The target is bacterial serine acetyltransferase, an enzyme of cysteine biosynthesis. Its binding site is mostly helical, with nonpolar side chains set among charged ones.

Target sequence: MTETAFTDRLAEAHARYPYRSDLRAWSNRFVASSLSLLFPHFAQDGVRIENRYDLLKVQLVEALRDLRETYPTVGLEIAESFLAALPNVYELLLEDAEAFYQNDPAAESLDEIILAYPGFYAVATHRIAHTLYELGVPLLPRLLGEHAHRQSGVDIHPGASIGRSFFLDHGTGVVIGETSTIGDRVKIYQGVTLGALHVHKRLAKVKRHPTIEDEVVIYAHATILGGDTRIGAGSVIGGNSWITESIPPHSVVSHRNTVRSTNDQTTYELHDFNI

The starting design is a 94-residue minibinder: MNEGVKEFLKQKEKFLKENNVEEEDVQDLVDDTIEEYMKENGDDIDATFIDIFFALLKVFLRELKDGKEYSEAKKDFVSHMRRIYFDRQDARNQ

This is the structural model for those sequences.
């Protein structure tokens, strides 16, 4: 293929791309604008709250109009519904920040969490993205979620339903799949995966990720798989556990390691520690 | 006059009354943006355009109240409208 033939092919491909706005840049700005409205910690200099509110609506309409090039049924009134949902998102995030403060002994203040914690940033972005997801907005929720994934190392699909007072300790390497359901006062440590047993391309959203009930604690690098898998309320999932079956309420799951001597074939279990 | 234009004018009158704003203080913005919109879309002014216009008008008035220069506030108002409604069509021709 000649250089001219290749560049002609690229020009034709680029001409088919429907979106005029830079949606990647938009997604970064939209998270920043949303957070600056909700929290002074992200505030833009010299812009009053009322203007941030109205400009956020304008910013969302910009993206919704662009989406109609591919998704002509997208309603622009979604912007009003999104803004109407923000008071609830704000209250949830205040409770999340308090959960971070109460559960992380290194946290010195709510301000520190909101300013600096990548896990809180990921949760805040998720609740914003989930709001758009629940309103049926295509593409944009996932762009917001992946922005937070890049910034924090926390991969929460915007479809995941997460209850009140959610705590991520460190958060790096956490993966929470699209059909996950998480209750209230759940704690999740770094590297935890809430995943599917079967990976299929589907047009319909089938429940394929676990349900985590209230007050469950999931320690570092545990893997929990399956849409029928339910972790019962108040249970503790030990680090590095591999779980593909439901766990009753108020249970402790431990991961056990064995040591076998190659010299004399003796075997014993190492004591399990939670982190 | 069609329904879109009638609805816009009705909402303008309501906005001016509710915010204690003289028509002359905003007419420059109305003339500049509505005329350009109608060149592209005729008299077909939809509800979302109306909602965005008045959201941005609130921003404009608050900026003036906060001491921003009129010409700068107007430039920002027009810039927002162009990004949503006008330059998107121009960008398609590039």
């Amino acid at each position: 293929m000649t250089e001219t033939a290749f560049t002609d092919r690229l020009a034709e491909a680029h001409a088919r791309y429907p979106y005029r706005s830079d949606l990647r840049a938009w997604s970064n700005r939209f998270v920043a604008s949303s957070l600056s409205l909700l929290f002074p910690h992200f505030a833009q200099d010299g812009v009053r709250i009322e203007n941030r509110y109205d400009l956020l609506k304008v910013q969302l309409v910009e993206a919704l109009r662009d989406l109609r090039e591919t998704y002509p049924t997208v309603g622009l009134e979604i912007a009003e519904s999104f803004l109407a949902a923000l008071p609830n998102v704000y209250e949830l995030l205040l409770e999340d920040a308090e959960a971070f403060y109460q559960n992380d002994p290194a946290a010195e203040s709510l301000d520190e969490i909101i300013l600096a914690y990548p896990g809180f940033y990921a949760v805040a972005t998720h609740r914003i993205a989930h709001t758009l997801y629940e309103l049926g907005v295509p593409l944009l929720p996932r762009l917001l979620g992946e922005h937070a994934h890049r910034q924090s190392g926390v991969d929460i699909h915007p479809g995941a339903s997460i209850g009140r007072s959610f705590f991520l300790d460190h958060g790096t390497g956490v993966v929470i799949g699209e059909t996950s359901t998480i209750g209230d006062r759940v704690k999740i440590y770094q590297g935890v995966t809430l995943g599917a047993l079967h990976v299929h391309k589907r047009l319909a959203k089938v429940k394929r990720h676990p349900t985590i009930e209230d007050e469950v604690v999931i320690y570092a690098h545990a893997t929990i798989l399956g849409g029928d898998t339910r972790i019962g309320a108040g249970s503790v999932i030990g680090g590095n556990s591999w779980i593909t079956e439901s766990i009753p309420p108020h249970s402790v799951v431990s991961h056990r390691n064995t040591v076998r001597s190659t010299n004399d074939q003796t075997t014993y279990e190492l004591h399990d520690f939670n982190i | 006059m069609n329904e879109g234009v009638k609805e816009f004018l009705k909402q303008k009158e309501k906005f001016l009354k509710e915010n204690n704003v003289e028509e002359e203080d905003v007419q420059d913005l109305v003339d500049d943006t509505i005329e350009e919109y109608m060149k592209e879309n005729g008299d077909d002014i939809d509800a979302t355009f109306i909602d965005i216009f008045f959201a941005l008008l609130k921003v404009f008035l608050r900026e003036l109240k906060d001491g921003k220069e009129y010409s700068e506030a107007k430039k920002d108002f027009v810039s927002h409208m162009r990004r949503i409604y006008f330059d998107r069509q121009d960008a398609r021709n590039q």

Binder helices 3 and 4 meet the target's L55, V58 and V61 and the polar residues around them. Each variant is compared with the template, the best design so far. All structures and outcomes here are model predictions, untested by experiment.

## Position 83

What does R83Y do, given that binder R83 forms a salt bridge with target E62? It is predicted to impair binding. Tyrosine still touches E62, but the missing charge pair probably costs it. Binder I84 and Y85 also lose packing against target E62 and R65, respectively.

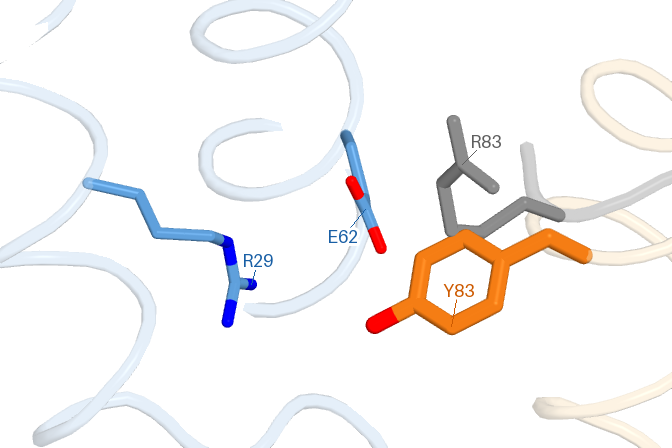
R83Y near target R29 and E62, with the old side chain gray, the new one orange and target residues blue. Only one of the repeated predictions is pictured each time, with dashes for its possible hydrogen bonds; the text goes by what most predictions agree on, which may be fewer bonds.

## Position 52

How does I52Y fare where the binder's isoleucine rests on target V58 and V61? The variant is far inferior by the score. No reliable binding pose emerges, perhaps because the ring is too large for this spot.

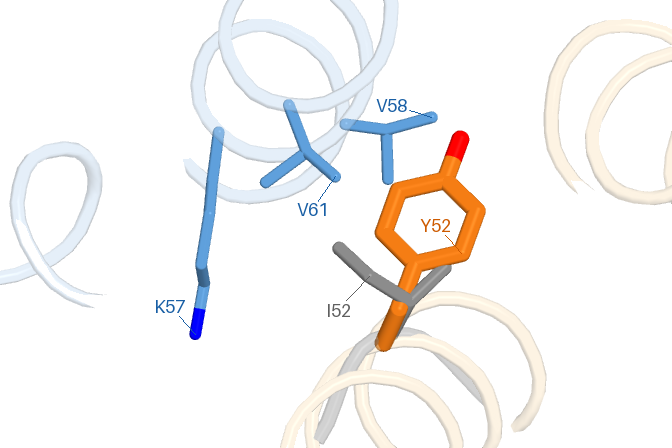
I52Y, overlaid on the template's pose, with target K57, V58 and V61.

## Positions 59 and 83

Binder V59 lies against target N51 and L55, while R83 pairs with E62. What follows from V59N/R83N? It is predicted to be very harmful, and the binder cannot be placed with confidence. Losing nonpolar packing, the salt bridge or both could be responsible.

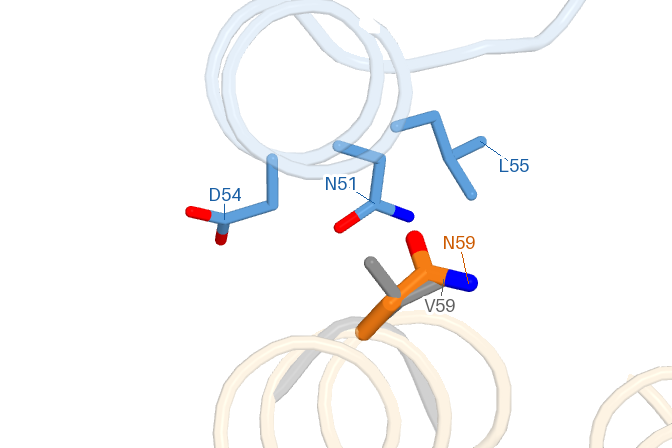
V59N, overlaid on the template's pose, with target N51, D54 and L55.

## Position 62

Binder R62 forms a salt bridge with target D54, hydrogen-bonds to N51 and the E50 backbone, and lies against the similarly charged R48. What happens with R62E? Binding is predicted to be much weaker, with no dependable pose. Glutamate would probably be repelled by D54 and E50.

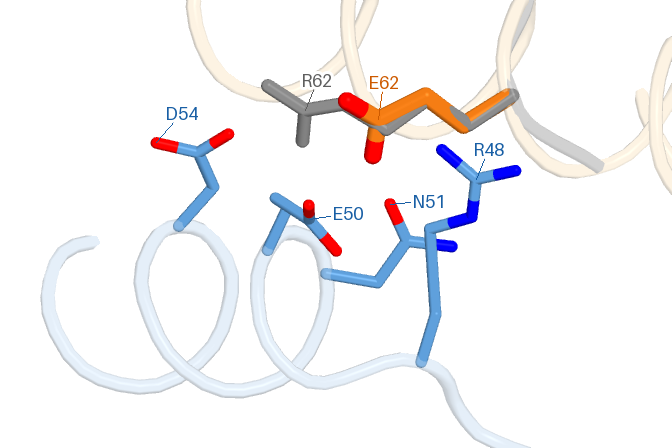
R62E, overlaid on the template's pose, with target R48, E50, N51 and D54.

## Position 91

Does A91Y matter, when binder A91 has no steady contact with the target? The swap is predicted to be harmless, with no clear gain. Tyrosine only grazes target Y17, and binder R92 now touches E69. These contacts seem too peripheral to count.

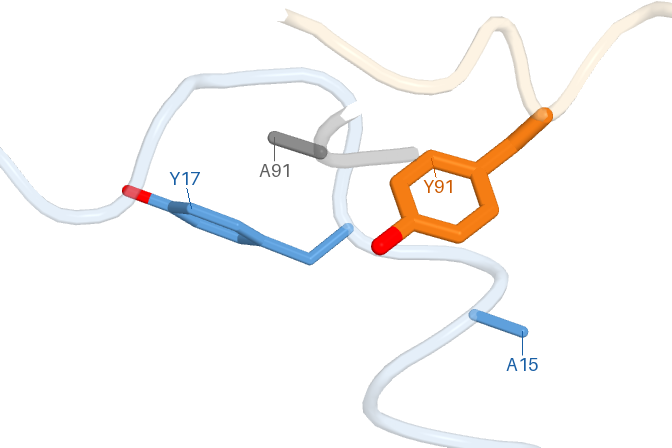
A91Y with target A15 and Y17, the template overlaid on the new pose.

## Positions 51 and 56

What about D51Q/L56Y, where binder D51 pairs with target K57 near E80, and L56 sits on V58? It is predicted to impair binding severely, leaving the pose uncertain. The lost charge or the bulky ring may be the cause, but neither is tested alone.

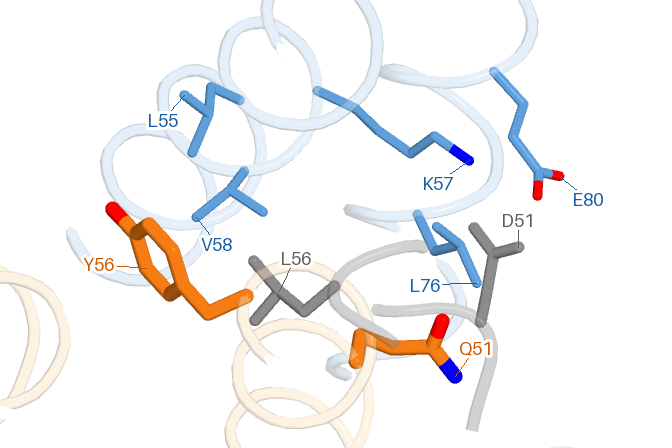
D51Q/L56Y with target L55, K57, V58, L76 and E80.

## Positions 83 and 88

Binder R83 pairs with target E62, while R88 pairs with D66, lies along R65 and hydrogen-bonds to the E62 backbone. How does R83F/R88S compare? By the score, it is far inferior. F83 still touches E62, but S88 makes no lasting contact and the binder shifts. Removing both salt bridges probably loosens helix 4's hold.

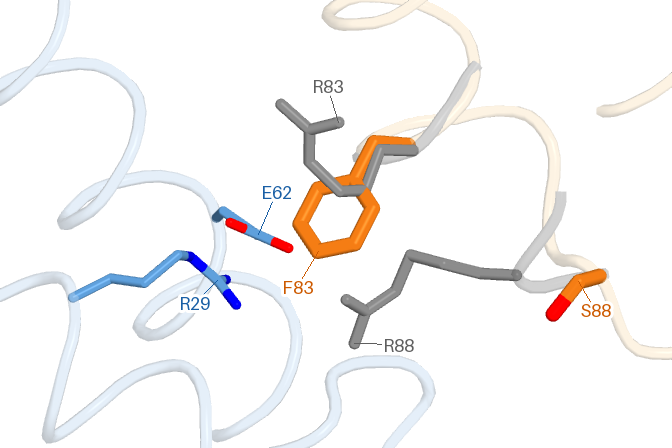
R83F/R88S with target R29 and E62, the template overlaid on the new pose.

## Positions 63 and 84

Binder E63 brushes target N51, and I84 packs against V58 and E62, with a backbone hydrogen bond to R65. What does E63D/I84K bring? The variant is predicted to bind much more weakly. D63 and Y85 gain hydrogen bonds to target N51 and R65, respectively, but K84 keeps only the E62 contact. Binder D51 loses target K57, and T48 moves from L76 to R65. Lysine may suit this partly nonpolar spot poorly, though its role is not isolated.

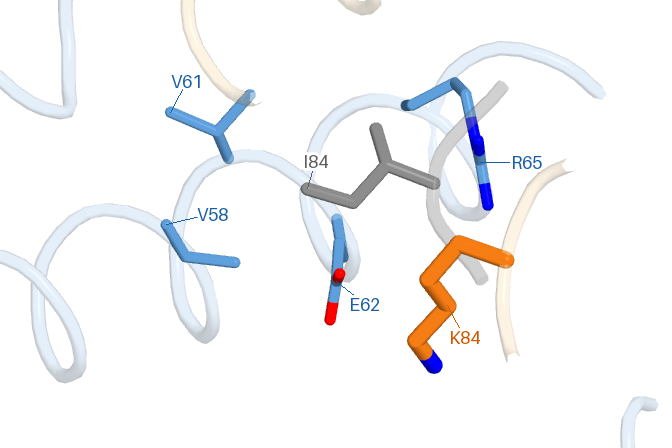
I84K with target V58, V61, E62 and R65.

## Position 55

Binder A55 rests against target D54, so what is the effect of A55T? It is predicted to improve binding and becomes the template. Threonine keeps the D54 contact and also packs against and hydrogen-bonds to target K57. A small side chain with a hydroxyl seems well matched to this polar edge.

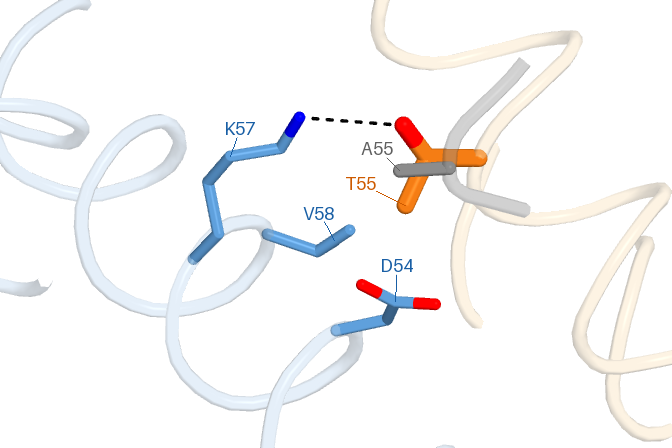
A55T with target D54, K57 and V58.

## Positions 62 and 85

How does R62W/Y85L do, replacing the binder's link to target E50, N51 and D54 and its ring against R65? The pair is predicted to be very harmful, and no trustworthy pose is found. Tryptophan cannot reproduce arginine's salt bridge, a likely cause, though Y85L may contribute.

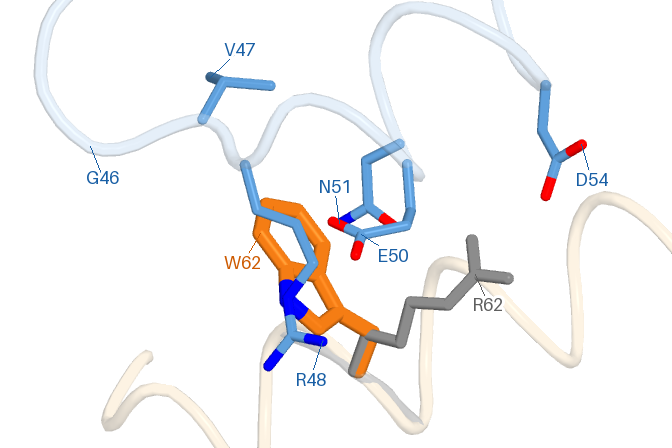
R62W, overlaid on the template's pose, with target R48, E50, N51 and D54.

## Positions 62 and 87

What comes of R62Q/D87N, which changes the binder's partner for target D54 and a residue with no steady contact? Binding is predicted to weaken. Q62 touches target R48 and N51 but lacks arginine's hydrogen bonds and salt bridge. N87 gains a backbone hydrogen bond with target R20, and binder K58 pairs with D54, apparently without making up the loss.

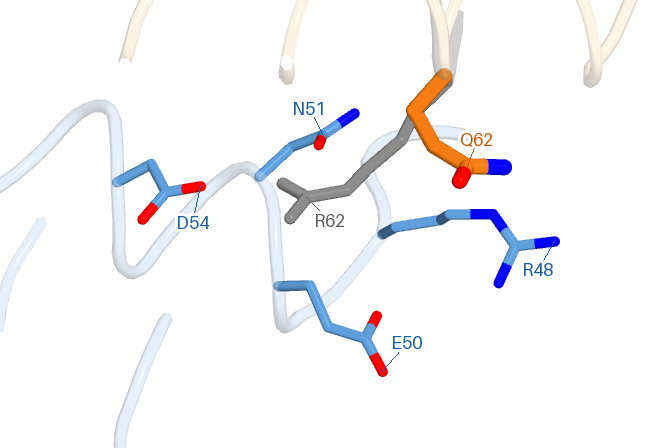
R62Q with target R48, E50, N51 and D54.

## Positions 41 and 84

Binder N41, on helix 2, has no stable target contact, while I84 touches target V58, E62 and R65. Where does N41Y/I84V stand? It is superior by the score, and both swaps join A55T in the template. Y41 hydrogen-bonds to target R65. V84 gives up V58 but retains E62 and the backbone bond to R65. The added hydrogen bond may explain the gain, but neither swap is tested separately.

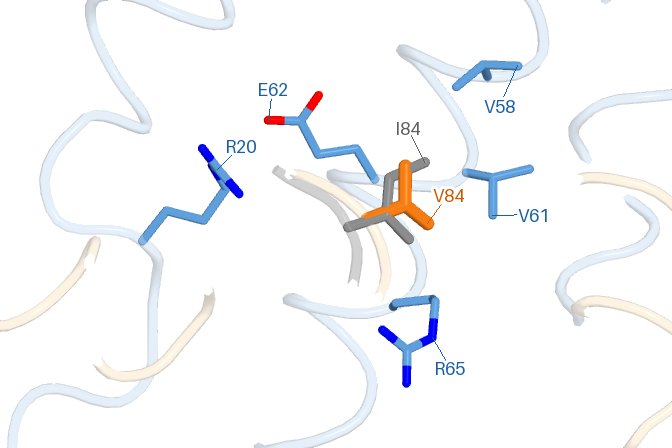
I84V with target R20, V58, V61, E62 and R65.

## Positions 52 and 62

What does I52L/R62A do to the binder residues facing target V58 and V61, and E50, N51 and D54? It is predicted to impair binding greatly. L52 retains both valine contacts, whereas A62 touches only target R48. Binder K58 again pairs with D54, but the loss of arginine's network is the likelier influence on the result.

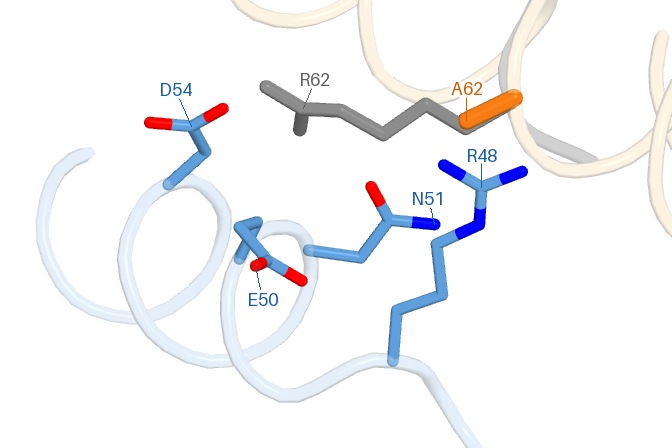
R62A with target R48, E50, N51 and D54.

## Positions 62 and 80

With binder R62 paired to target D54 and H80 resting on L55, how does R62E/H80Q fare? Much weaker binding is predicted. E62 forms a salt bridge with target R48 but loses E50, N51 and D54, while Q80 only skims L55 and V58. As R62E also fares badly alone, pairing with R48 seems a poor trade.

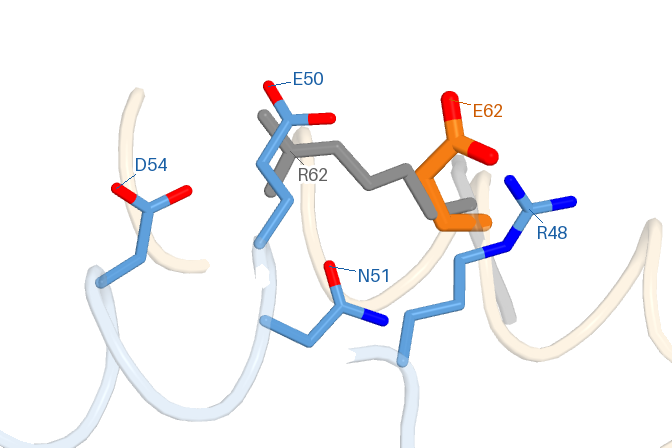
R62E with target R48, E50, N51 and D54.

## Positions 25 and 85

Binder D25 makes no regular target contact, and Y85 lies against target R65. Does D25E/Y85F change anything? It is level with the template by the score and is not kept. E25 makes no steady contact either, and F85 still packs against R65, suggesting that the hydroxyl is dispensable.

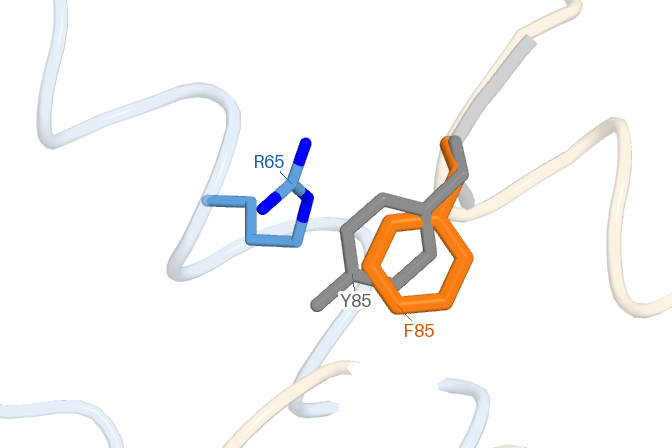
Y85F with target R65.

## Positions 52 and 85

What about I52V/Y85F, at the binder's contacts with target V58 and V61, and with R65? Predicted binding is about unchanged, so the template stays. Both swaps preserve those contacts, which may explain the tolerance. Binder A91 and R92 also reach target H14 and A15, with no evident benefit.

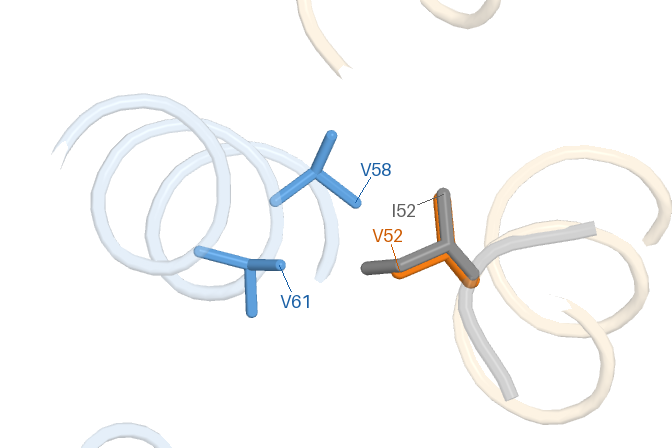
I52V with target V58 and V61.

## Positions 66 and 91

Binder D66 forms a salt bridge with target R48, and A91 grazes R20. How does D66W/A91N turn out? It is predicted to be harmless but no better, and is not adopted. W66 packs against target R48 and N51, binder R62 loses its packing on both, and N91 has no steady contact. The ring may compensate for the lost salt bridge.

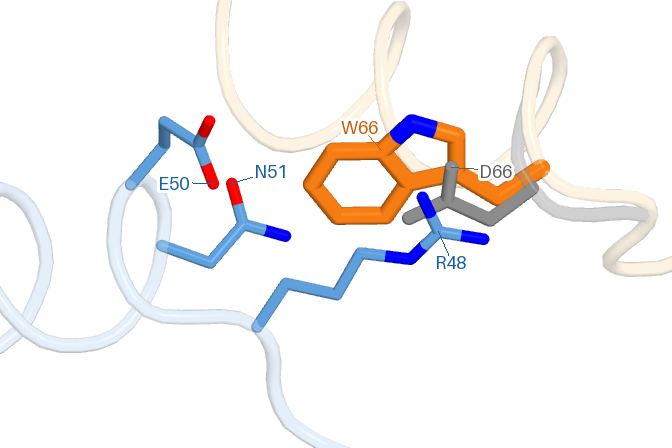
D66W with target R48, E50 and N51.

## What the target wants

The best design is N41Y/A55T/I84V, which has a confidently modelled interface and is predicted to bind far more tightly than the start.

Its sequence: MNEGVKEFLKQKEKFLKENNVEEEDVQDLVDDTIEEYMKEYGDDIDATFIDIFFTLLKVFLRELKDGKEYSEAKKDFVSHMRRVYFDRQDARNQ

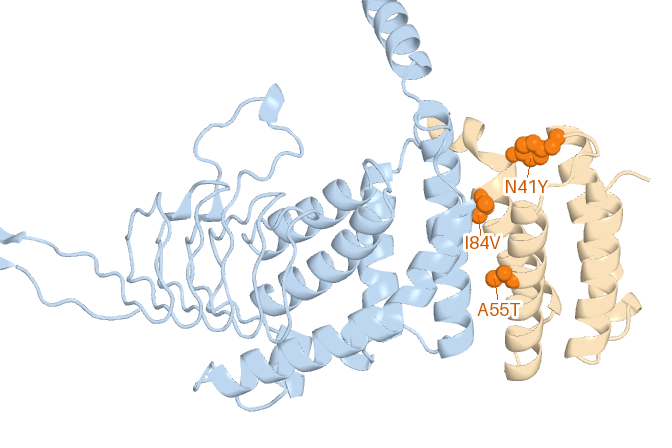
The final complex, with the target pale blue, the binder pale orange and side chains changed from the start as orange spheres.

The predictions favor a compact nonpolar center, with binder I52, L56 and V59 covering target L55, V58 and V61. Valine also fits at 52, whereas tyrosine is strongly disfavored.

Around that center, they favor complementary charges: binder R62 for target D54, R83 for E62 and, on evidence from paired swaps only, R88 for target D66 and D51 for K57. Every variant that replaces R62 or R83 scores worse.

A small hydroxyl-bearing side chain is favored at binder position 55, reaching target K57. Y41 and V84 are favored together near target R65, where either tyrosine or phenylalanine serves at 85. Binder positions 25, 66 and 91 appear more permissive. The models argue against crowding the center or trading the arginines' salt bridges for packing alone.